Study questions: an antibody on an archaeal NAD(P)-dependent oxidoreductase

The surface covered by this antibody is part charged, part greasy. The target, an NAD(P)-dependent oxidoreductase from Candidatus Bathyarchaeota archaeon, offers helix residues K34, E35, R38, P51, Y52, E53, D69, V70, E72, I73, I74 and M76, strand residue Y30, and loops containing N31, R32, S33, P49, S50, L65, D67, G77, K78 and D79. The structures are computer models, and every binding effect described here comes from a calculated interface score, not from an experiment.

Target sequence: MTKLGILGLGKMGSAFALNLLLKGHEVHVYNRSKERLRELVAKGAIAHPSPYELGKSVDVVVTSLTDQDVVEIIVMGKDGALHGMKRGALWIEMSTIDPDASHQASKQRSQGSIGLMPQS

The binder is an antibody Fv, numbered sequentially along each chain shown. In the starting model, heavy-chain acids meet K78, heavy-chain lysines meet D67, D69 and E72, and light-chain Y96 and F97 pack on V70 and I74.

Starting design, the first parent sequence: VH: EVQLVESGAEVKKPGASVKVSCKASGYDDDYSPLHWVRQAPGQRLEWMGWIIPKKGKAKYSQKFQDRVTITRDTSASTAYMELSSLRSEDTAIYYCARLLESDDYSEERLQEQGLGYWGQGTLVTVSS VL: QSALTQPASVSGSPGQSITISCTGTSSDVEDGDSVSWFQQHPGKAPKLMLYDASIRPSGVSSRFSGSKSGNTASLTISGLQAEDEADYYCSSTVDYFIYVFGGGTKLTVL

Here is the predicted structure of the unmutated complex.
Amino acid sequence: MTKLGILGLGKMGSAFALNLLLKGHEVHVYNRSKERLRELVAKGAIAHPSPYELGKSVDVVVTSLTDQDVVEIIVMGKDGALHGMKRGALWIEMSTIDPDASHQASKQRSQGSIGLMPQS
Amino acid sequence: EVQLVESGAEVKKPGASVKVSCKASGYDDDYSPLHWVRQAPGQRLEWMGWIIPKKGKAKYSQKFQDRVTITRDTSASTAYMELSSLRSEDTAIYYCARLLESDDYSEERLQEQGLGYWGQGTLVTVSS
Amino acid sequence: QSALTQPASVSGSPGQSITISCTGTSSDVEDGDSVSWFQQHPGKAPKLMLYDASIRPSGVSSRFSGSKSGNTASLTISGLQAEDEADYYCSSTVDYFIYVFGGGTKLTVL
């Protein structure tokens, strides 16, 4: 079973995390605001104290933030998810994922990017 | 060891601009933002904005966005804050600040470590 | 708009414990967030005493402790010493890497 991590629990990120939980996936979450974490933890999500710690625990990291510069900080910075991620893990920027479908196509994709972890 | 060294005090007239520099040394994470925070006499600290040194991208407080420009010179590890159209209420100490860095050998890395590194402050006085 | 409220002043005698509160408003607080506390002596830059409500940076005395309950964070200083006399500011993030600061609390050691 693929372990999924969601960085950012705004409206889109929370909805995506909730949908995955309802479908029985193992969902890991991080958000700056701990209040939003509590709702998802009550529904079975596993919260982490940092993007780095979340990255250590999952196979796929999904970022769901509106500010792309903030995404770069929390993924690429020293304490970012990238530095915790396992070999072969995948980074997906949320704007490239349709929350209601299993494939990643949408009319809104032009704002997103897909980052991949190097395979060793 | 991390050090943030700011430029010296400035005296300006209303309507002028001021540019304060902050030279950072010993800091490893150039994706981590460098922040600017000011403090008027007897008043609270006030966040002005940040810059990502690696990318040169800046973000500004809504209060200051029309008058502040934050830049950097990556070759010298120096960031700059320029405030234009100065008013007497802009008299303040201007600080640069950066987040603490995590120890790579820690068993657990926590979220943002707090603004643990501060410049010495630059007094800008605006008087007619 | 986020706002952080602190008492204007607190006082205590050497050896006592004191607590400084920092309260966010309900309209602005998604505030399990990284609450920080800063000590500032006159003419000096702020010094980070606690982050994430309760974690001490290296070199900060264990006399400084923090907690958070609901929308209120607390800084407690035990074994009060004359050197603790300073201004104390709380801060919180209102979005990633965007800070708001409290109005400050002047601590007097009698």

What happens when heavy-chain Y105→S and E108→I are made together? Y105 has no steady target contact, while E108 packs on target P49 and E53.

Result: The candidate is predicted to bind more tightly, and both mutations enter the parent sequence. S105 still touches nothing steadily; I108 packs on E53, and light-chain T93 gains a hydrogen bond to R32. Removing a negative charge beside acidic E53 probably helps, though the pair is not separated.

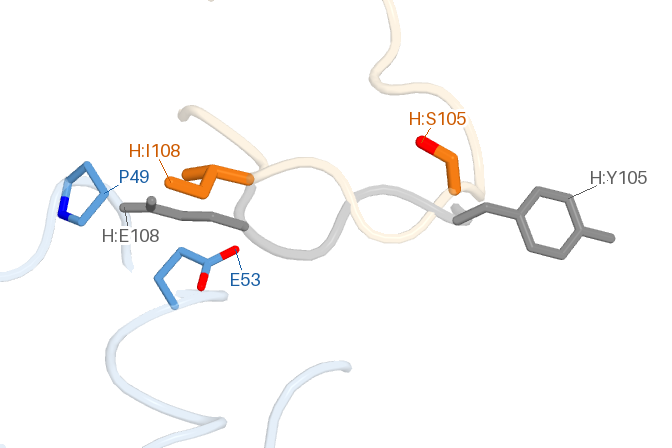
Heavy-chain E108→I and Y105→S near target P49 and E53, with old side chains gray, new ones orange and target residues blue. Each close-up shows one of several predicted models, with close polar atoms joined by dashes; the text goes by what most predictions agree on, which may be fewer bonds.

How does the interface respond to heavy-chain Y31→V with L110→I? Y31 packs on target M76 and G77 and hydrogen-bonds to Q108; L110 packs on P49.

Result: The modelled interaction gets much weaker, so the parent sequence stands. The model places neither new residue reliably, so contacts cannot explain the drop or divide the blame.

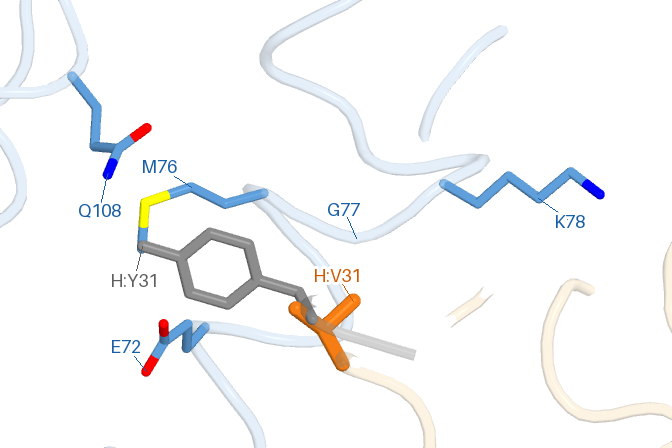
Heavy-chain Y31→V, with target E72, M76, G77, K78 and Q108.

Position 110 comes up again, alone: what does heavy-chain L110→R do, given that L110 packs on target P49?

Result: This candidate is predicted to bind more tightly and becomes the parent sequence. R110 only grazes P49, S50 and D79. Elsewhere, heavy-chain Y31 now packs on E72, the Q111 backbone bonds to that of P49, and light-chain Y96 bonds to N31, while heavy-chain D28 loses its salt bridge with K78. A positive charge near D79 may help, but such light contact explains little.

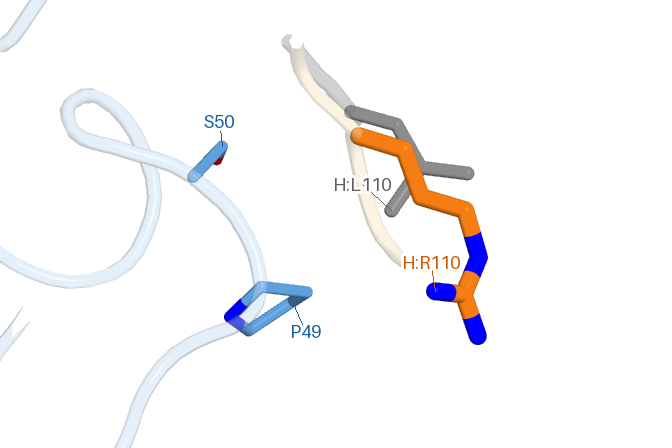
Heavy-chain L110→R, with target P49 and S50.

Does one extra carbon matter in heavy-chain D104→E? D104 forms a salt bridge with target K78.

Result: Predicted binding is about the same, and the mutation is not kept. E104 packs on K78, while neighbouring E101 takes up a salt bridge with that lysine; K55 loses its own with E72. The likely reason is that the negative charge near K78 is preserved.

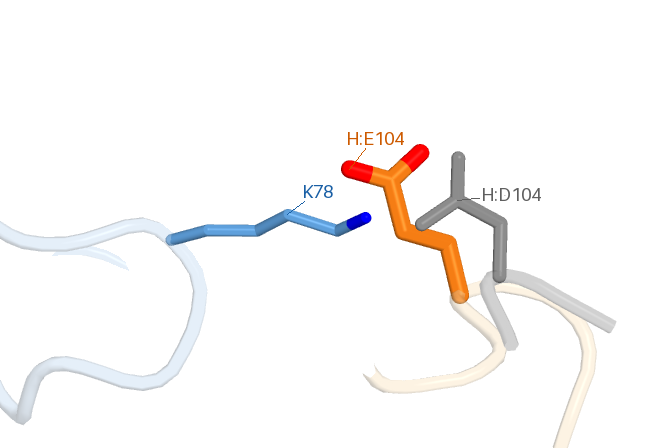
Heavy-chain D104→E beside target K78.

What follows from heavy-chain D29→T? The D29 side chain hydrogen-bonds to the backbone of target K78, and it also packs on G77 and K78.

Result: The candidate is predicted to bind more weakly, and the parent sequence stays. T29 has no steady target contact, and the S102 backbone loses its bond to K78. Neutral threonine probably cannot replace the attraction between D29 and positively charged K78.

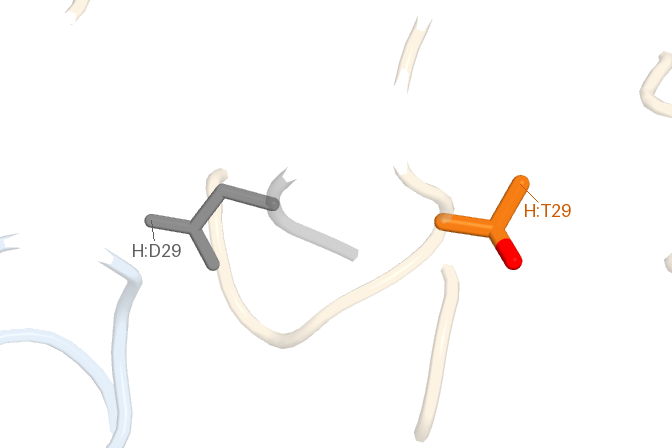
Heavy-chain D29→T, with the old binder laid onto the new pose and no target residue close enough to be drawn.

Now two acids arrive together, heavy-chain I108→E and R110→E. I108 packs on target E53, and R110 grazes P49, S50 and D79. What is the effect?

Result: The modelled interaction gets weaker, and neither mutation is kept. E108 packs on P49 and E53 but sits close to E53's like charge; E110 packs on P49. New bonds from Q111 and Q113 to Y30 do not compensate. Repulsion between acids is a plausible cause, with the two shares unresolved.

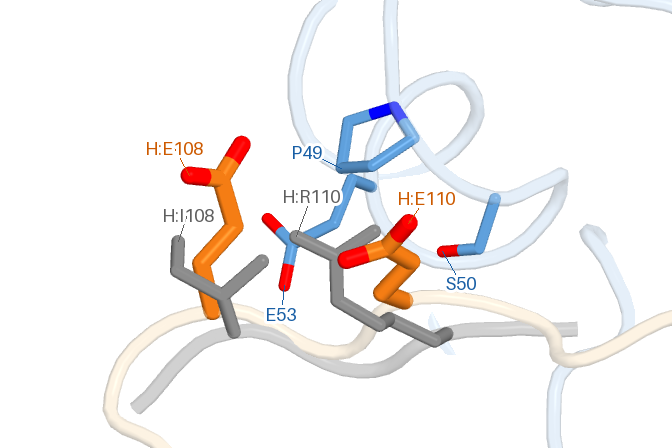
Heavy-chain I108→E and R110→E, with target P49, S50 and E53.

Can heavy-chain K57→R and R109→Y be tolerated together? K57 packs on and forms a salt bridge with target D69. R109 has a salt bridge with D79, a side-chain bond to the backbone of K78, backbone bonds to S50 and E53, and packing on Y52 and D79.

Result: The candidate is predicted to bind far more weakly and is dropped. R57 keeps D69 and adds a salt bridge with E72, but K55 loses its own there. Y109 keeps the S50 bond and its packing, yet loses the other bonds and the salt bridge. Uncharged tyrosine cannot replace arginine's pairing with D79, which probably contributes, though the mutations came together.

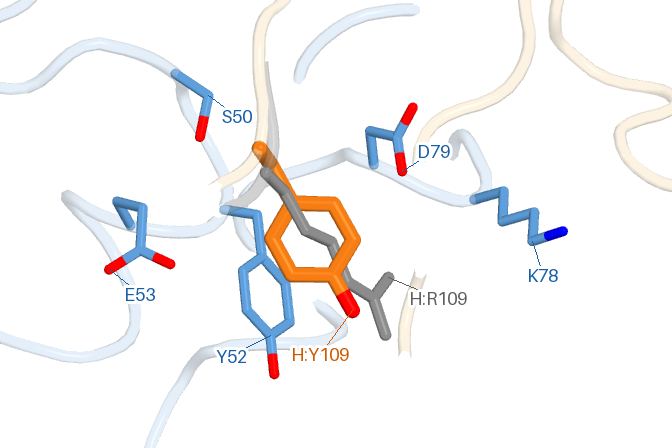
Heavy-chain R109→Y, with target S50, Y52, E53, K78 and D79.

What does reversing a charge do in heavy-chain E112→R, where E112 merely grazes target Y30 and R32?

Result: There is little predicted change, and the parent sequence remains. R112 grazes D79 instead. Heavy-chain D28 regains a salt bridge with K78, while Y31 loses its packing on E72. A side chain with so little contact probably has little influence.

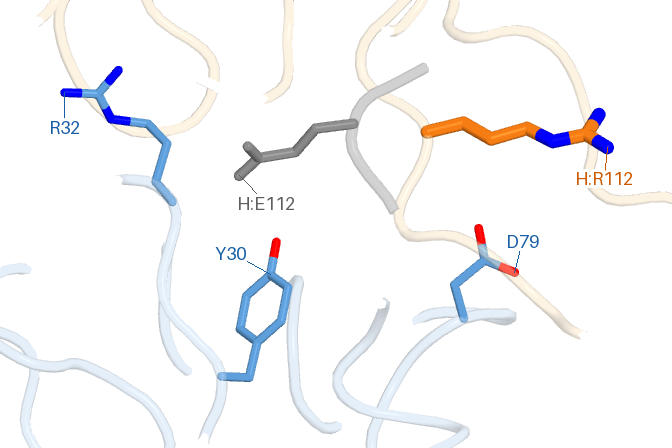
Heavy-chain E112→R, with target Y30, R32 and D79.

How does the pair heavy-chain Q111→F and light-chain T93→S fare? Q111 packs on target Y30, S50 and P51, with a backbone-to-backbone bond to P49; T93 bonds to R32 through both backbone and side chain.

Result: The modelled interaction gets stronger, and both mutations join the parent sequence. F111 packs on Y30, S50, P51, I74 and D79, but the P49 bond is gone; S93 keeps only its backbone bond. The larger, aromatic, nonpolar F111 probably suits this patch, although this pair alone cannot prove it.

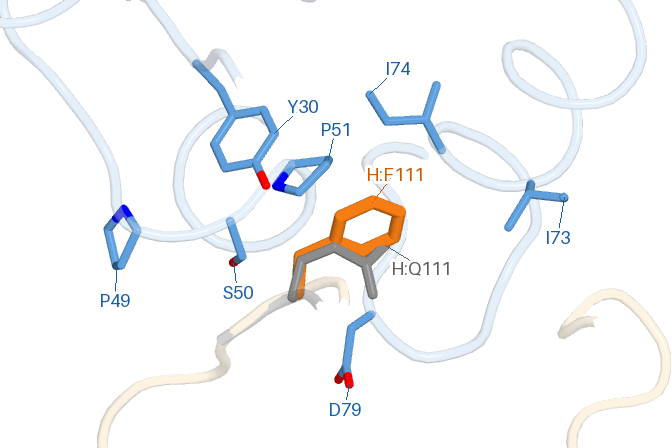
Heavy-chain Q111→F, with target Y30, P49, S50, P51, I73, I74 and D79.

On the light chain, what do G32→Y and Y96→G do together? G32 grazes target R32. Y96 packs on R32, L65, V70 and I74, and its side chain bonds to the backbone of R32.

Result: Much weaker binding is predicted, and the parent sequence is unchanged. Y32 packs on S33, but G96 only grazes R32, D67 and V70. Glycine has no side chain to fill the space left by tyrosine, a likely cause that the pairing leaves unproven.

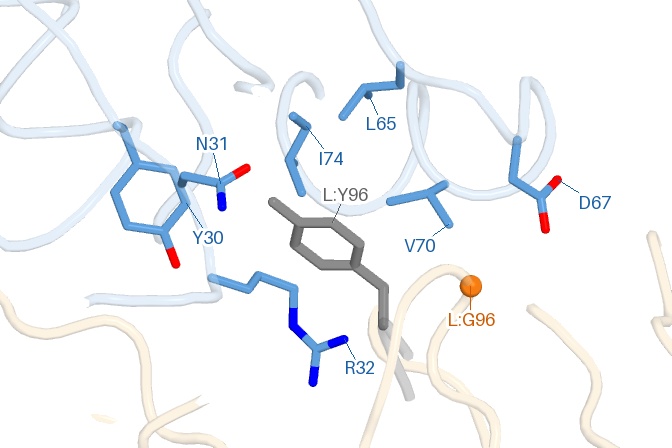
Light-chain Y96→G, with target Y30, N31, R32, L65, D67, V70 and I74.

What becomes of the interface with heavy-chain Y31→P, where Y31 packs on target M76?

Result: The modelled interaction gets far weaker, and the mutation is rejected. P31 packs on G77, while nearby D28 and D29 lose their bonds to K78. Proline is smaller and not aromatic, so it probably cannot stand in for tyrosine.

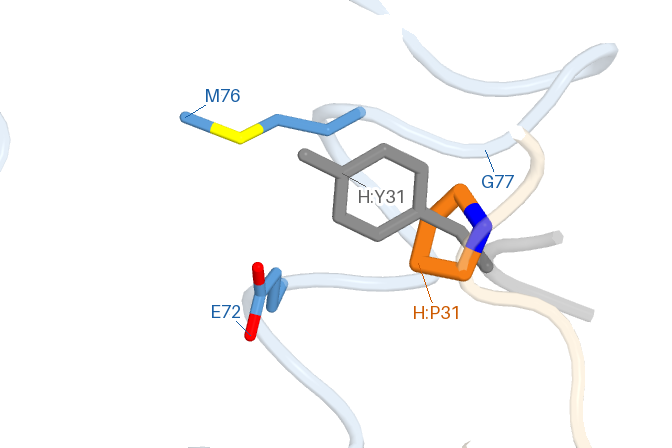
Heavy-chain Y31→P, with target E72, M76 and G77.

Consider heavy-chain P33→V plus F111→V. P33 packs on target I73, and F111 on Y30, S50, P51, I74 and D79. Which way does the prediction move?

Result: This candidate is predicted to bind more weakly, so the parent sequence holds. V33 still packs on I73, but V111 no longer reaches Y30 or S50. Valine's smaller size at 111 is the likelier reason, though the test is joint.

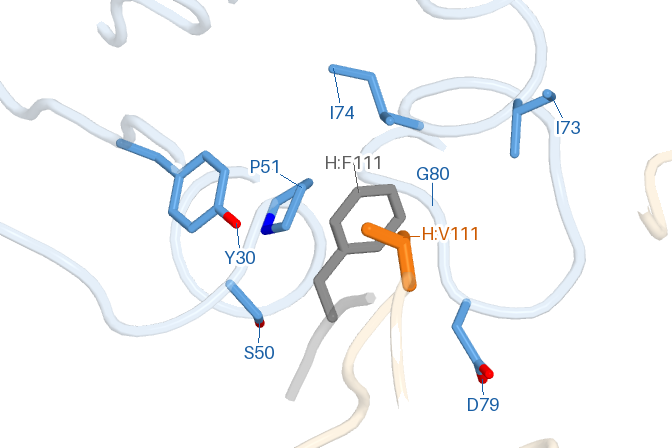
Heavy-chain F111→V, with target Y30, S50, P51, I73, I74, D79 and G80.

What is the outcome of heavy-chain I108→V with light-chain S93→Y? I108 packs on target P49 and E53; the S93 backbone bonds to R32.

Result: Predicted binding weakens, and neither mutation is kept. V108 packs only on E53. Y93 packs on R32 and bonds to its backbone through the side chain, replacing the bond from its own backbone. Smaller valine may fill the space by P49 less well, but the two effects are not separated.

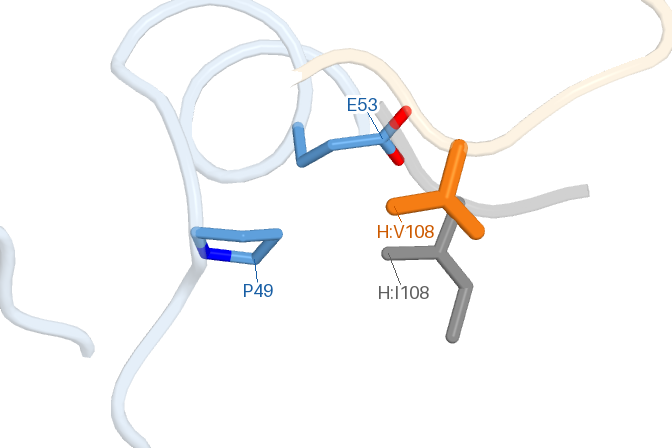
Heavy-chain I108→V, with target P49 and E53.

Would another ring serve in heavy-chain F111→H? F111 packs on target Y30, S50, P51, I74 and D79.

Result: The candidate is predicted to bind more weakly and is not adopted. H111 still packs on Y30, S50 and P51, but not on I74 or D79. Histidine is more polar than phenylalanine, which probably suits greasy I74 less.

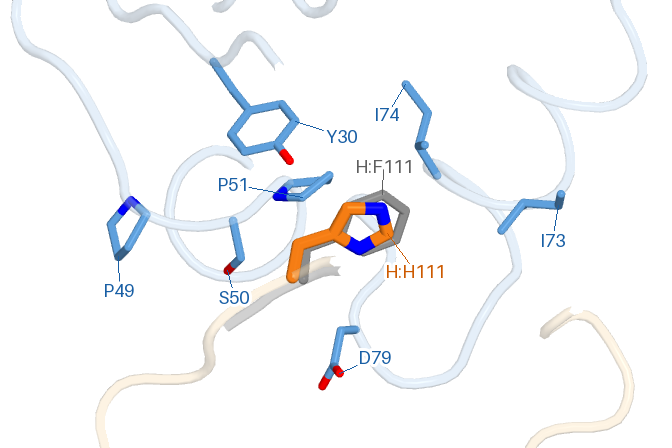
Heavy-chain F111→H, with target Y30, P49, S50, P51, I73, I74 and D79.

What does heavy-chain S102→Q change? The S102 backbone bonds to target K78 and D79, and its side chain bonds to D79.

Result: The modelled interaction gets weaker, leaving the parent sequence in place. Q102 only grazes K78 and D79, and R109 loses its packing on D79. Glutamine's larger side chain may fit poorly in this close contact.

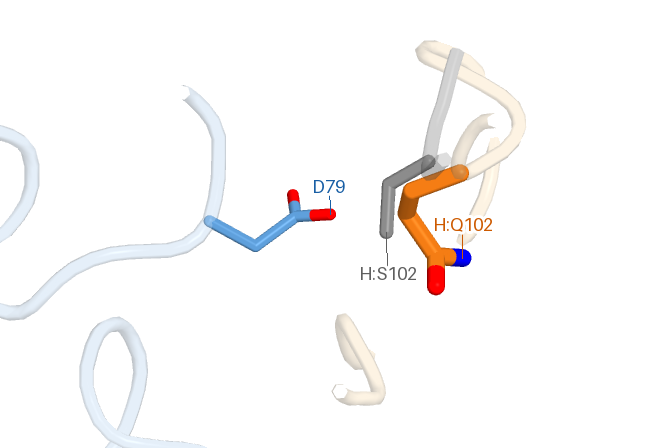
Heavy-chain S102→Q, with target D79.

Last, what does light-chain D31→T do, given that D31 lies near the like charge of target E35?

Result: Predicted binding stays about level, and the mutation is not kept. T31 has no steady contact, and light-chain K68 now lies near like-charged R38. That new repulsion may offset any relief at E35.

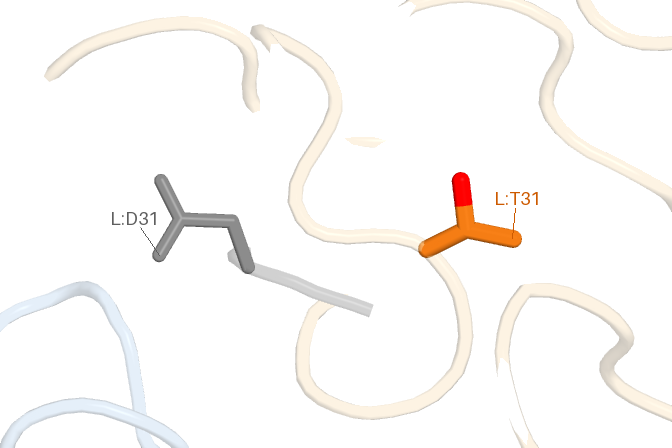
Light-chain D31→T, with the old binder laid onto the new pose and no target residue close enough to be drawn.

The best design is therefore the parent sequence carrying heavy-chain S105, I108, R110 and F111 and light-chain S93. It is predicted to bind far more tightly than the starting design.

Final design: VH: EVQLVESGAEVKKPGASVKVSCKASGYDDDYSPLHWVRQAPGQRLEWMGWIIPKKGKAKYSQKFQDRVTITRDTSASTAYMELSSLRSEDTAIYYCARLLESDDSSEIRRFEQGLGYWGQGTLVTVSS VL: QSALTQPASVSGSPGQSITISCTGTSSDVEDGDSVSWFQQHPGKAPKLMLYDASIRPSGVSSRFSGSKSGNTASLTISGLQAEDEADYYCSSSVDYFIYVFGGGTKLTVL

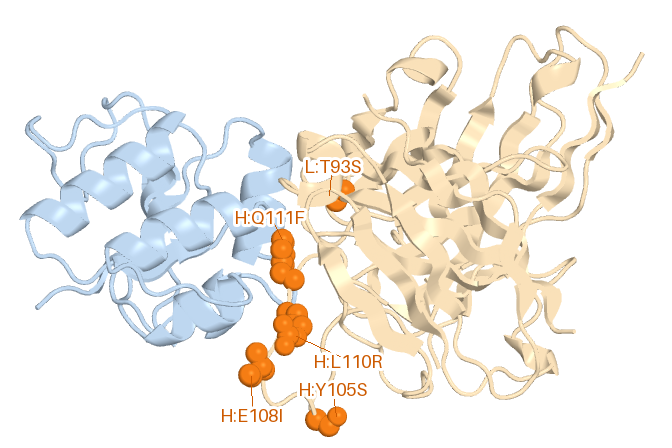
The whole final complex, target pale blue and binder pale orange, with side chains that differ from the start as orange spheres.

What does this target want from a binder? The predictions favor a large, nonpolar aromatic at heavy-chain 111, against Y30, P51 and I74: histidine alone does worse, as does valine in a joint test. At heavy-chain 108 they favor isoleucine near P49 and E53; glutamate and valine both appear in weaker pairs. Around K78, an acid at heavy-chain 29 and a small serine at 102 are favored, while 104 accepts either acid. Heavy-chain Y31 is best left as tyrosine, since proline is costly. Arginine at heavy-chain 109, facing D79, and tyrosine at light-chain 96, over V70 and I74, look important, but each was changed only alongside another residue. Arginine beats leucine at heavy-chain 110 for reasons the contacts barely show. Heavy-chain 112 and light-chain 31 appear tolerant. Above all, avoid placing acids beside E53 or trimming side chains that fill the greasy patch.